Substitutions in an antibody Fv against a Triticeae cystatin domain

Target, a cystatin domain-containing protein from Triticeae: GKKWMGEEVMLAFEKYKEGKSQFKDVVDYGLDELQHQCFSMESDDHTFHHFNFTVKMKKSDGDWSSTPYFAEVKEIYGRKYYSCYELSSYDDGHCNACKN

Starting antibody Fv, VH and VL, each chain numbered sequentially from its first residue: VH: QVQLLQSGAELVRPGASVTLSCKASGYTSDKAIIHWVKQTPVRGLDWIGAFLVVYDRSASNQKVKGRAILTADKSSSTAYMELRSLTSEDSAVYYCTRHDLLTREYVWGTGTTVTVSS VL: DVLMTQTPLSLPVSLGGQASISCRSSQSLEDIYGNYHLEWYLQKPGQSPKLLIYKVSNRYSGVPDRFSGSGSGTDFTLKISRVETEDLGVYYCFQLYRKPFTFGGGTKLEIK

Here is the predicted structure of the unmutated complex.
Amino acid sequence: GKKWMGEEVMLAFEKYKEGKSQFKDVVDYGLDELQHQCFSMESDDHTFHHFNFTVKMKKSDGDWSSTPYFAEVKEIYGRKYYSCYELSSYDDGHCNACKN
Amino acid sequence: QVQLLQSGAELVRPGASVTLSCKASGYTSDKAIIHWVKQTPVRGLDWIGAFLVVYDRSASNQKVKGRAILTADKSSSTAYMELRSLTSEDSAVYYCTRHDLLTREYVWGTGTTVTVSS
Amino acid sequence: DVLMTQTPLSLPVSLGGQASISCRSSQSLEDIYGNYHLEWYLQKPGQSPKLLIYKVSNRYSGVPDRFSGSGSGTDFTLKISRVETEDLGVYYCFQLYRKPFTFGGGTKLEIK
Repeated sequence: GKKWMGEEVMLAFEKYKEGKSQFKDVVDYGLDELQHQCFSMESDDHTFHHFNFTVKMKKSDGDWSSTPYFAEVKEIYGRKYYSCYELSSYDDGHCNACKN
Repeated sequence: QVQLLQSGAELVRPGASVTLSCKASGYTSDKAIIHWVKQTPVRGLDWIGAFLVVYDRSASNQKVKGRAILTADKSSSTAYMELRSLTSEDSAVYYCTRHDLLTREYVWGTGTTVTVSS
Repeated sequence: DVLMTQTPLSLPVSLGGQASISCRSSQSLEDIYGNYHLEWYLQKPGQSPKLLIYKVSNRYSGVPDRFSGSGSGTDFTLKISRVETEDLGVYYCFQLYRKPFTFGGGTKLEIK
């Protein structure tokens, strides 16, 4: 159900966050809202999901803030590939890769 | 080997809806795609859509967009296709076919005949 | 939609002879890894279709080696050597690369 989507976007976010100095003072974070999702099937062996979601984060001496992200979760021949990036003012909910 | 038991023949009137079922017997994995295929003498085989069990997601042919609803119930290993707003053009034999992405086992059901008659 | 054109529509053969069925797609069926998403099916009278060949040339489990598939790009061929009575029926190609996935129109294999 919807629980798995939350798990996937947070896995994608974890990979995006890894090693980046902009997150080094974050002491707590989690999924805030799953805003949009879409799905595409290219073939039996090629699928992907796109997600717009927000992550709430707390820095060591700050309040909680929420930041929007995009994630793509591909499954190609049984392997999953994750990508994630922070959304800017350009785009909220736009997904050109999902057809039908 | 998995077998697919499809629901029995349907005689329905134009404008009605029908729900067809496709039950997998034997062991099945979550790594499966259930395709639905329509067959008529005139047009041959037409792909209607697919349901991806692991994602609980479907994709469908634009020709049936909004009329075909593909679902599944994991607890009963049964896939469903609801076809709405039936016309005589929907009279056909409908097959389900299960593609197991883990074992690469491809199995077809025996088909369900739908007759739309006024 | 990807158009799948099969020829011939009807193919009479002698028992023990060879049959060759052509399938042409309106666009390439090759994915980014070089795999072609083209399948061949046989539907015998009164039966459900059954898979013969997947990804152009791979025989499905239990399919005799007298069935072979080949092709690339947009042109694909199914060959049957030493045709037997159990091979009679309608053969379909099917592309599984671009939605909506589409079948060819079929080729009826029959004895002369």

The structures here are modelled, and every effect on binding is likewise a computed judgment, drawn from how a structure prediction model rated the interface, not a laboratory measurement.

1. The first design combined VL N35->M + VL K55->L. Computed binding was essentially unchanged, so neither substitution was carried forward. N35 sits in CDR-L1, where it hydrogen-bonded to the target's Y77, a loop residue. M35 only grazed that tyrosine. K55, in CDR-L2, had brushed the target's D45 and Y77, and L55 had no lasting contact with the target. Since both positions gave up contact without a visible penalty, the N35 hydrogen bond was probably not essential to the predicted interface, though a pair of substitutions cannot settle that.

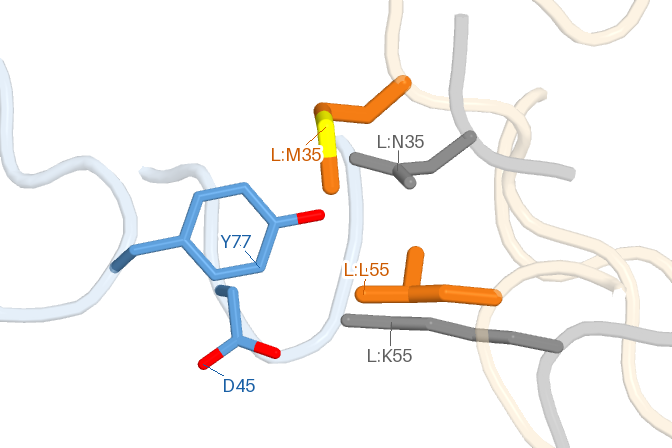
Close-up of VL N35->M and K55->L near target residues D45 and Y77, with old side chains in gray, new ones in orange and the target in blue. In every panel, a dashed line is a polar contact in that particular model; some don't hold up in repeat predictions, and the text doesn't count them.

2. The next design was VL N35->R alone. It was predicted to bind worse than the current lead, and N35 stayed. The same hydrogen bond to the target's Y77 was at stake, but this time the model did not settle on a trustworthy placement for the variant, so no new contacts can be read. Arginine is both long and positively charged. Methionine is also long and had been tolerated here, alongside K55->L, so the charge is the likelier problem, though that is an inference.

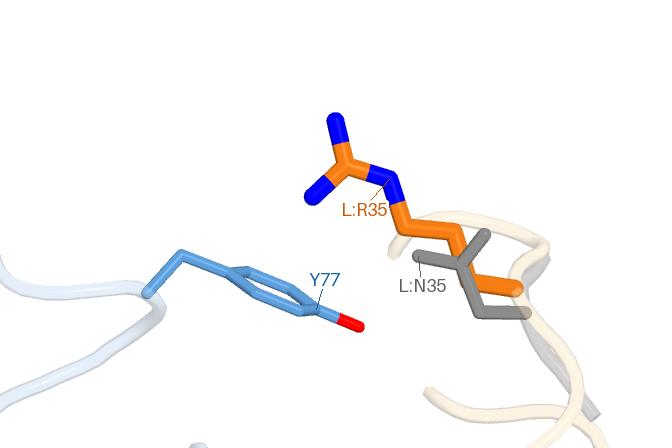
Close-up of VL N35->R near target residue Y77.

3. VL Y33->H + VL H37->Y came next, both in CDR-L1. Predicted affinity fell, and the current lead was kept. Y33 had rested against the target's I76 and Y77, while H37 had only light contact with the target's S43 and Y77. The model gave no dependable arrangement for either replacement. Both substitutions changed the size and polarity of an aromatic side chain, but the contacts do not show which one did the damage, or why.

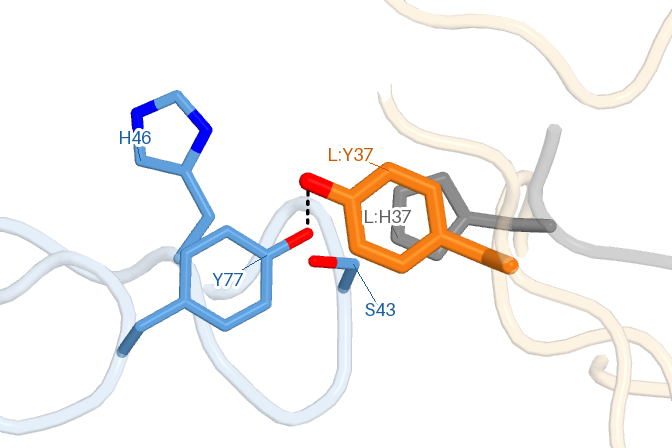
Close-up of VL H37->Y near target residues S43, H46 and Y77.

4. This design carried VL F101->V, a single substitution in CDR-L3. It was computed to be unfavorable, so F101 remained. The phenylalanine lay across the target's M41, E42 and S43, which are on a strand. The variant's own placement was too uncertain to interpret. Valine is much smaller and has no ring, so it probably could not cover the same patch of strand.

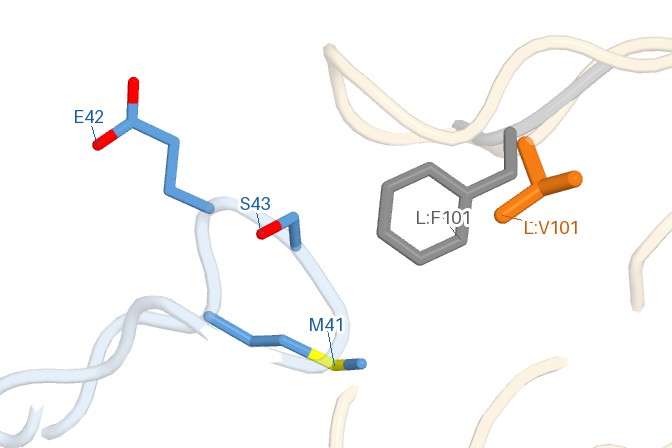
Close-up of VL F101->V, laid onto the earlier design's pose, near target residues M41, E42 and S43.

5. On the heavy chain, VH H35->K + VH Y55->Q were tried together. The pair was predicted to bind worse, and neither was kept. H35, in CDR-H1, hydrogen-bonded to the target's D44. Y55, in CDR-H2, touched the target's W4, H49 and E75 and also hydrogen-bonded to E75. The model could not place the variant reliably. Glutamine is polar like tyrosine but has no aromatic ring, so lost ring contact at 55 may have contributed. The share owed to K35 is unknown.

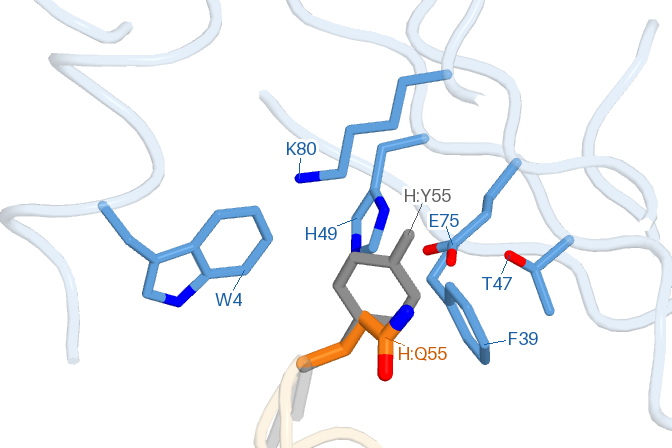
Close-up of VH Y55->Q, laid onto the earlier design's pose, near target residues W4, F39, T47, H49, E75 and K80.

6. VH L101->F was a single substitution in CDR-H3. Predicted affinity was lower than the current lead's, and L101 stayed. The leucine had been in contact with the target's D44, a loop residue. With phenylalanine there, the model returned no pose firm enough to show what replaced that contact. Phenylalanine is bulkier than leucine, and the likely reading is that the space beside D44 did not accommodate the larger ring well.

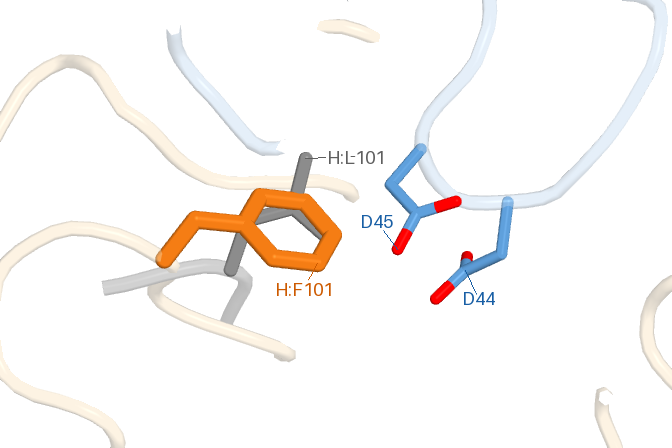
Close-up of VH L101->F near target residues D44 and D45.

7. This design paired VH Y55->W + VL L96->H. Computed binding went down, and the current lead stood. Y55 contributed its contacts with the target's W4, H49 and E75 plus the hydrogen bond to E75, while L96, in CDR-L3, lay against the target's D44. Neither new side chain was placed with confidence. Tryptophan keeps an aromatic surface but is larger and lacks tyrosine's hydroxyl, which may have mattered. Histidine in place of a greasy leucine could equally have been the cause, and the pair does not separate them.

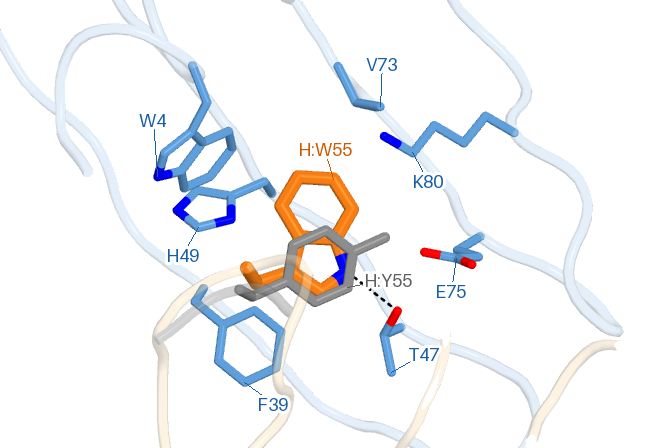
Close-up of VH Y55->W near target residues W4, F39, T47, H49, V73, E75 and K80.

8. VL Y33->E was tested alone. It was computed to be favorable, and E33 was carried forward as part of a new current lead. Y33 had touched the target's I76 and Y77. E33 kept the contact with Y77 but lost the one with I76. On contacts alone this looks like a small loss, so they do not explain the gain. What can be said is that a shorter, negatively charged side chain was accepted beside Y77, and that the tyrosine ring was not needed there.

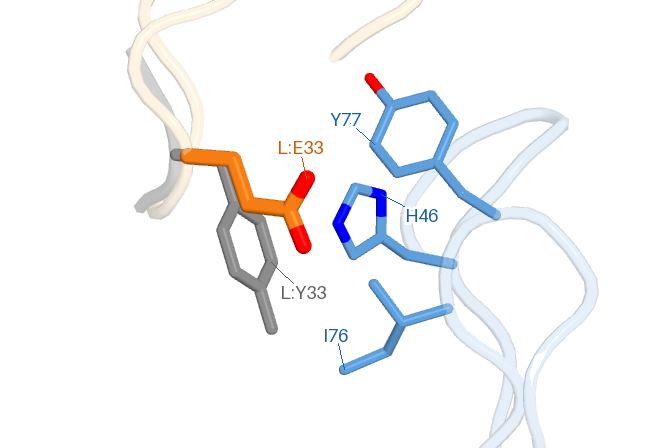
Close-up of VL Y33->E near target residues H46, I76 and Y77.

9. With E33 in place, VH R57->L + VL N35->Y were tried. Predicted affinity held roughly level, so the current lead did not change. R57, in CDR-H2, had hydrogen-bonded to the target's Q37 and lain against F39; L57 touched F39 and H49 instead. Y35 swapped the hydrogen bond to Y77 for contact with its surface, and the neighboring VL K55 also came to rest on Y77. Each position traded a polar interaction for broader nonpolar contact, and those changes may simply have offset one another.

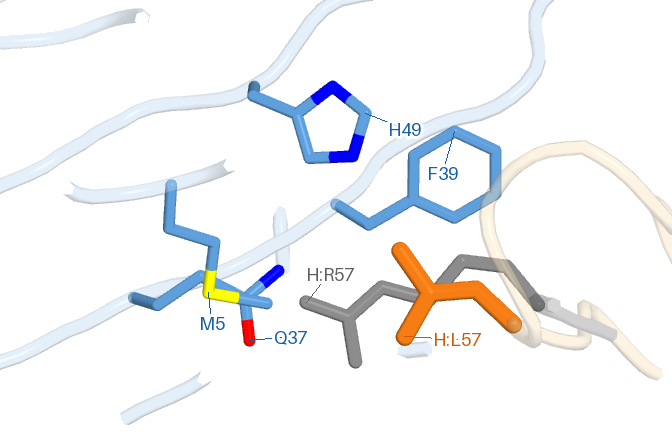
Close-up of VH R57->L near target residues M5, Q37, F39 and H49.

10. VH V54->R + VL N35->I formed the next design. It was predicted to bind better, and both substitutions were carried forward. V54, in CDR-H2, had made no lasting contact with the target, whereas R54 formed a salt bridge with the target's E75, on a strand. I35 gave up the hydrogen bond to Y77 and lay against that residue instead. VH Y55 also gained contact with the target's F39. Pairing a positive side chain with a negative one is the plainest new interaction, but I35 arrived at the same time, so the credit has to be shared.

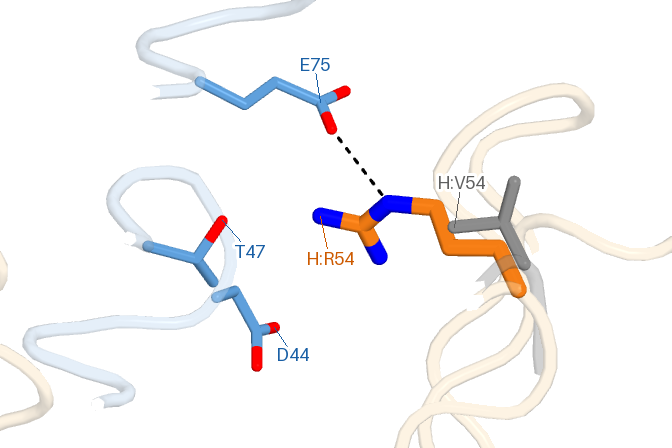
Close-up of VH V54->R near target residues D44, T47 and E75.

11. From that lead, VH R57->E + VH H99->N were introduced. Computed binding barely moved, and neither was kept. R57 now touched only the target's F39. E57 touched F39 and H49 and hydrogen-bonded to H49. In CDR-H3, H99 had both hydrogen-bonded to the target's D44 and lain against it, while N99 kept only the hydrogen bond. Asparagine is smaller than histidine, so a modest loss at 99 could have hidden a modest gain at 57, though this design cannot prove it.

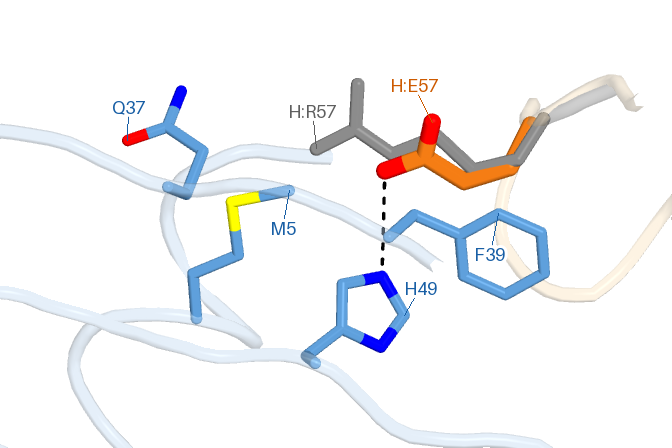
Close-up of VH R57->E near target residues M5, Q37, F39 and H49.

12. VH Y55->I + VL I35->Y were combined next. The result was predicted to bind worse, and the current lead kept Y55 and I35. Y55 had been touching the target's W4, F39, T47 and H49 and hydrogen-bonding to E75. I55 kept only F39. On the light chain, Y35 still lay against Y77, as I35 had. VH R54 also ended up close to the target's K80, which has the same charge. Isoleucine has neither a ring nor a hydroxyl, so the thinning of contacts around 55 is the likelier reason, although two substitutions were made.

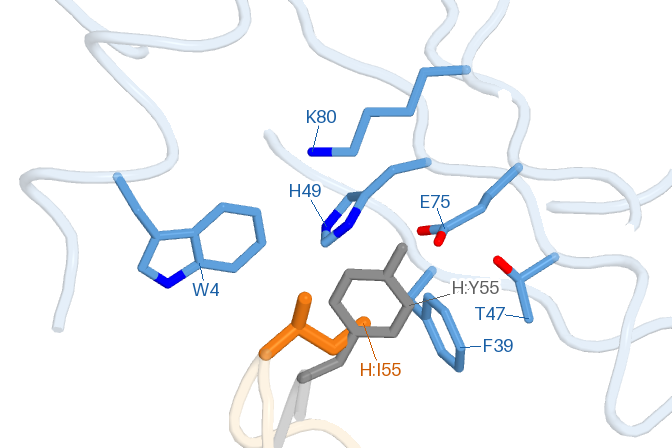
Close-up of VH Y55->I near target residues W4, F39, T47, H49, E75 and K80.

13. VL F101->L returned to CDR-L3 as a single substitution. It was computed to be unfavorable, and F101 was retained. In the current lead the phenylalanine covered the target's M41 and E42, while L101 made only slight contact with E42. VH I33 also lost its contact with M41. A new hydrogen bond between the backbones of VL R98 and the target's E42 did not make up the difference. As with valine, the smaller side chain without a ring probably left this patch poorly covered.

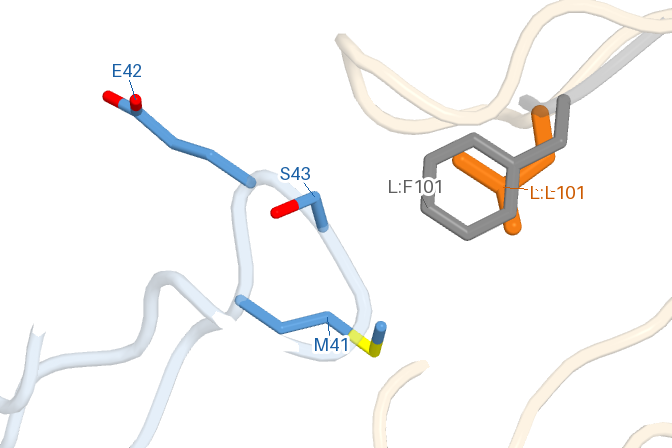
Close-up of VL F101->L near target residues M41, E42 and S43.

14. VH R57->E came back, this time with VH S58->I, both in CDR-H2. Predicted affinity rose, and the two substitutions entered the current lead. E57 again touched the target's F39 and H49 and hydrogen-bonded to H49, where R57 had reached only F39. I58 made the same faint contact with F39 that S58 had. The E57 contacts match those seen when it was paired with N99 and binding was computed to be level. Either I58 helped in a way its contacts do not show, or N99 had been holding that earlier design back.

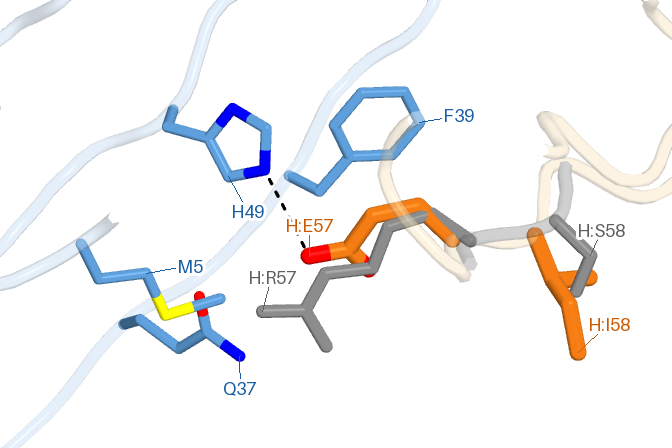
Close-up of VH R57->E and S58->I near target residues M5, Q37, F39 and H49.

15. The last design was VH L101->Y. It was predicted to bind worse, and L101 stayed. Y101 still touched the target's D44, as the leucine had. Elsewhere there were apparent gains: VL K55 formed a salt bridge with the target's D45, and VL K99 lay against M41. The contacts therefore do not account for the drop. Tyrosine, like phenylalanine, is bulkier than leucine, so a tight fit at this position remains a reasonable guess.

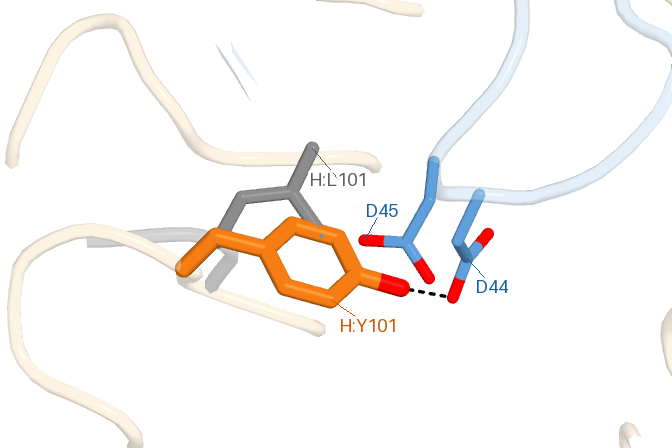
Close-up of VH L101->Y near target residues D44 and D45.

The overall best was the design that brought in VH R57->E + S58->I on top of VH V54->R and VL Y33->E + N35->I. Its computed binding was far better than that of the starting antibody, and its interface was modelled with confidence.

Final antibody Fv, VH and VL: VH: QVQLLQSGAELVRPGASVTLSCKASGYTSDKAIIHWVKQTPVRGLDWIGAFLVRYDEIASNQKVKGRAILTADKSSSTAYMELRSLTSEDSAVYYCTRHDLLTREYVWGTGTTVTVSS VL: DVLMTQTPLSLPVSLGGQASISCRSSQSLEDIEGIYHLEWYLQKPGQSPKLLIYKVSNRYSGVPDRFSGSGSGTDFTLKISRVETEDLGVYYCFQLYRKPFTFGGGTKLEIK

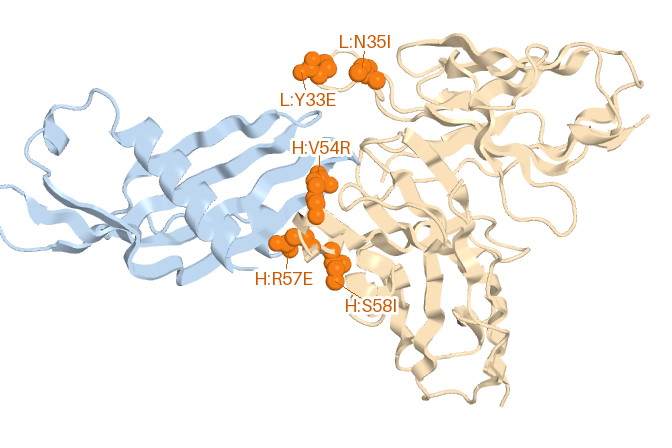
The whole final complex, with the target in pale blue, the binder in pale orange and the side chains that differ from the start shown as orange spheres.

What does this target want from a binder? The predictions favor a center built around the target's D44 and M41. VH H35 and H99 hydrogen-bond to D44, with VH I33 and L101 and VL L96 lying against it. Position 101 of VH favors leucine: both larger aromatic residues tried there were predicted to be worse. VH R104 adds a salt bridge to D45.

VL 101 should be a large aromatic residue. Phenylalanine covers M41 and E42, and both smaller aliphatic replacements were computed to be unfavorable.

VH 55 favors tyrosine, which reaches W4, F39 and H49 and hydrogen-bonds to E75. Glutamine, tryptophan and isoleucine all appeared in designs predicted to be worse, but always with a second substitution, so the case is strong rather than closed. Next to it, a positive side chain at VH 54 suits the negative E75, and a glutamate at VH 57 can hydrogen-bond to H49. Both arrived in improved pairs, so their individual worth is unproven.

Around Y77, glutamate at VL 33 is the clearest gain, since it was tested alone, even though its contacts do not explain it. VL 35 appears to tolerate uncharged side chains, with isoleucine part of an improved pair, while arginine there is best avoided.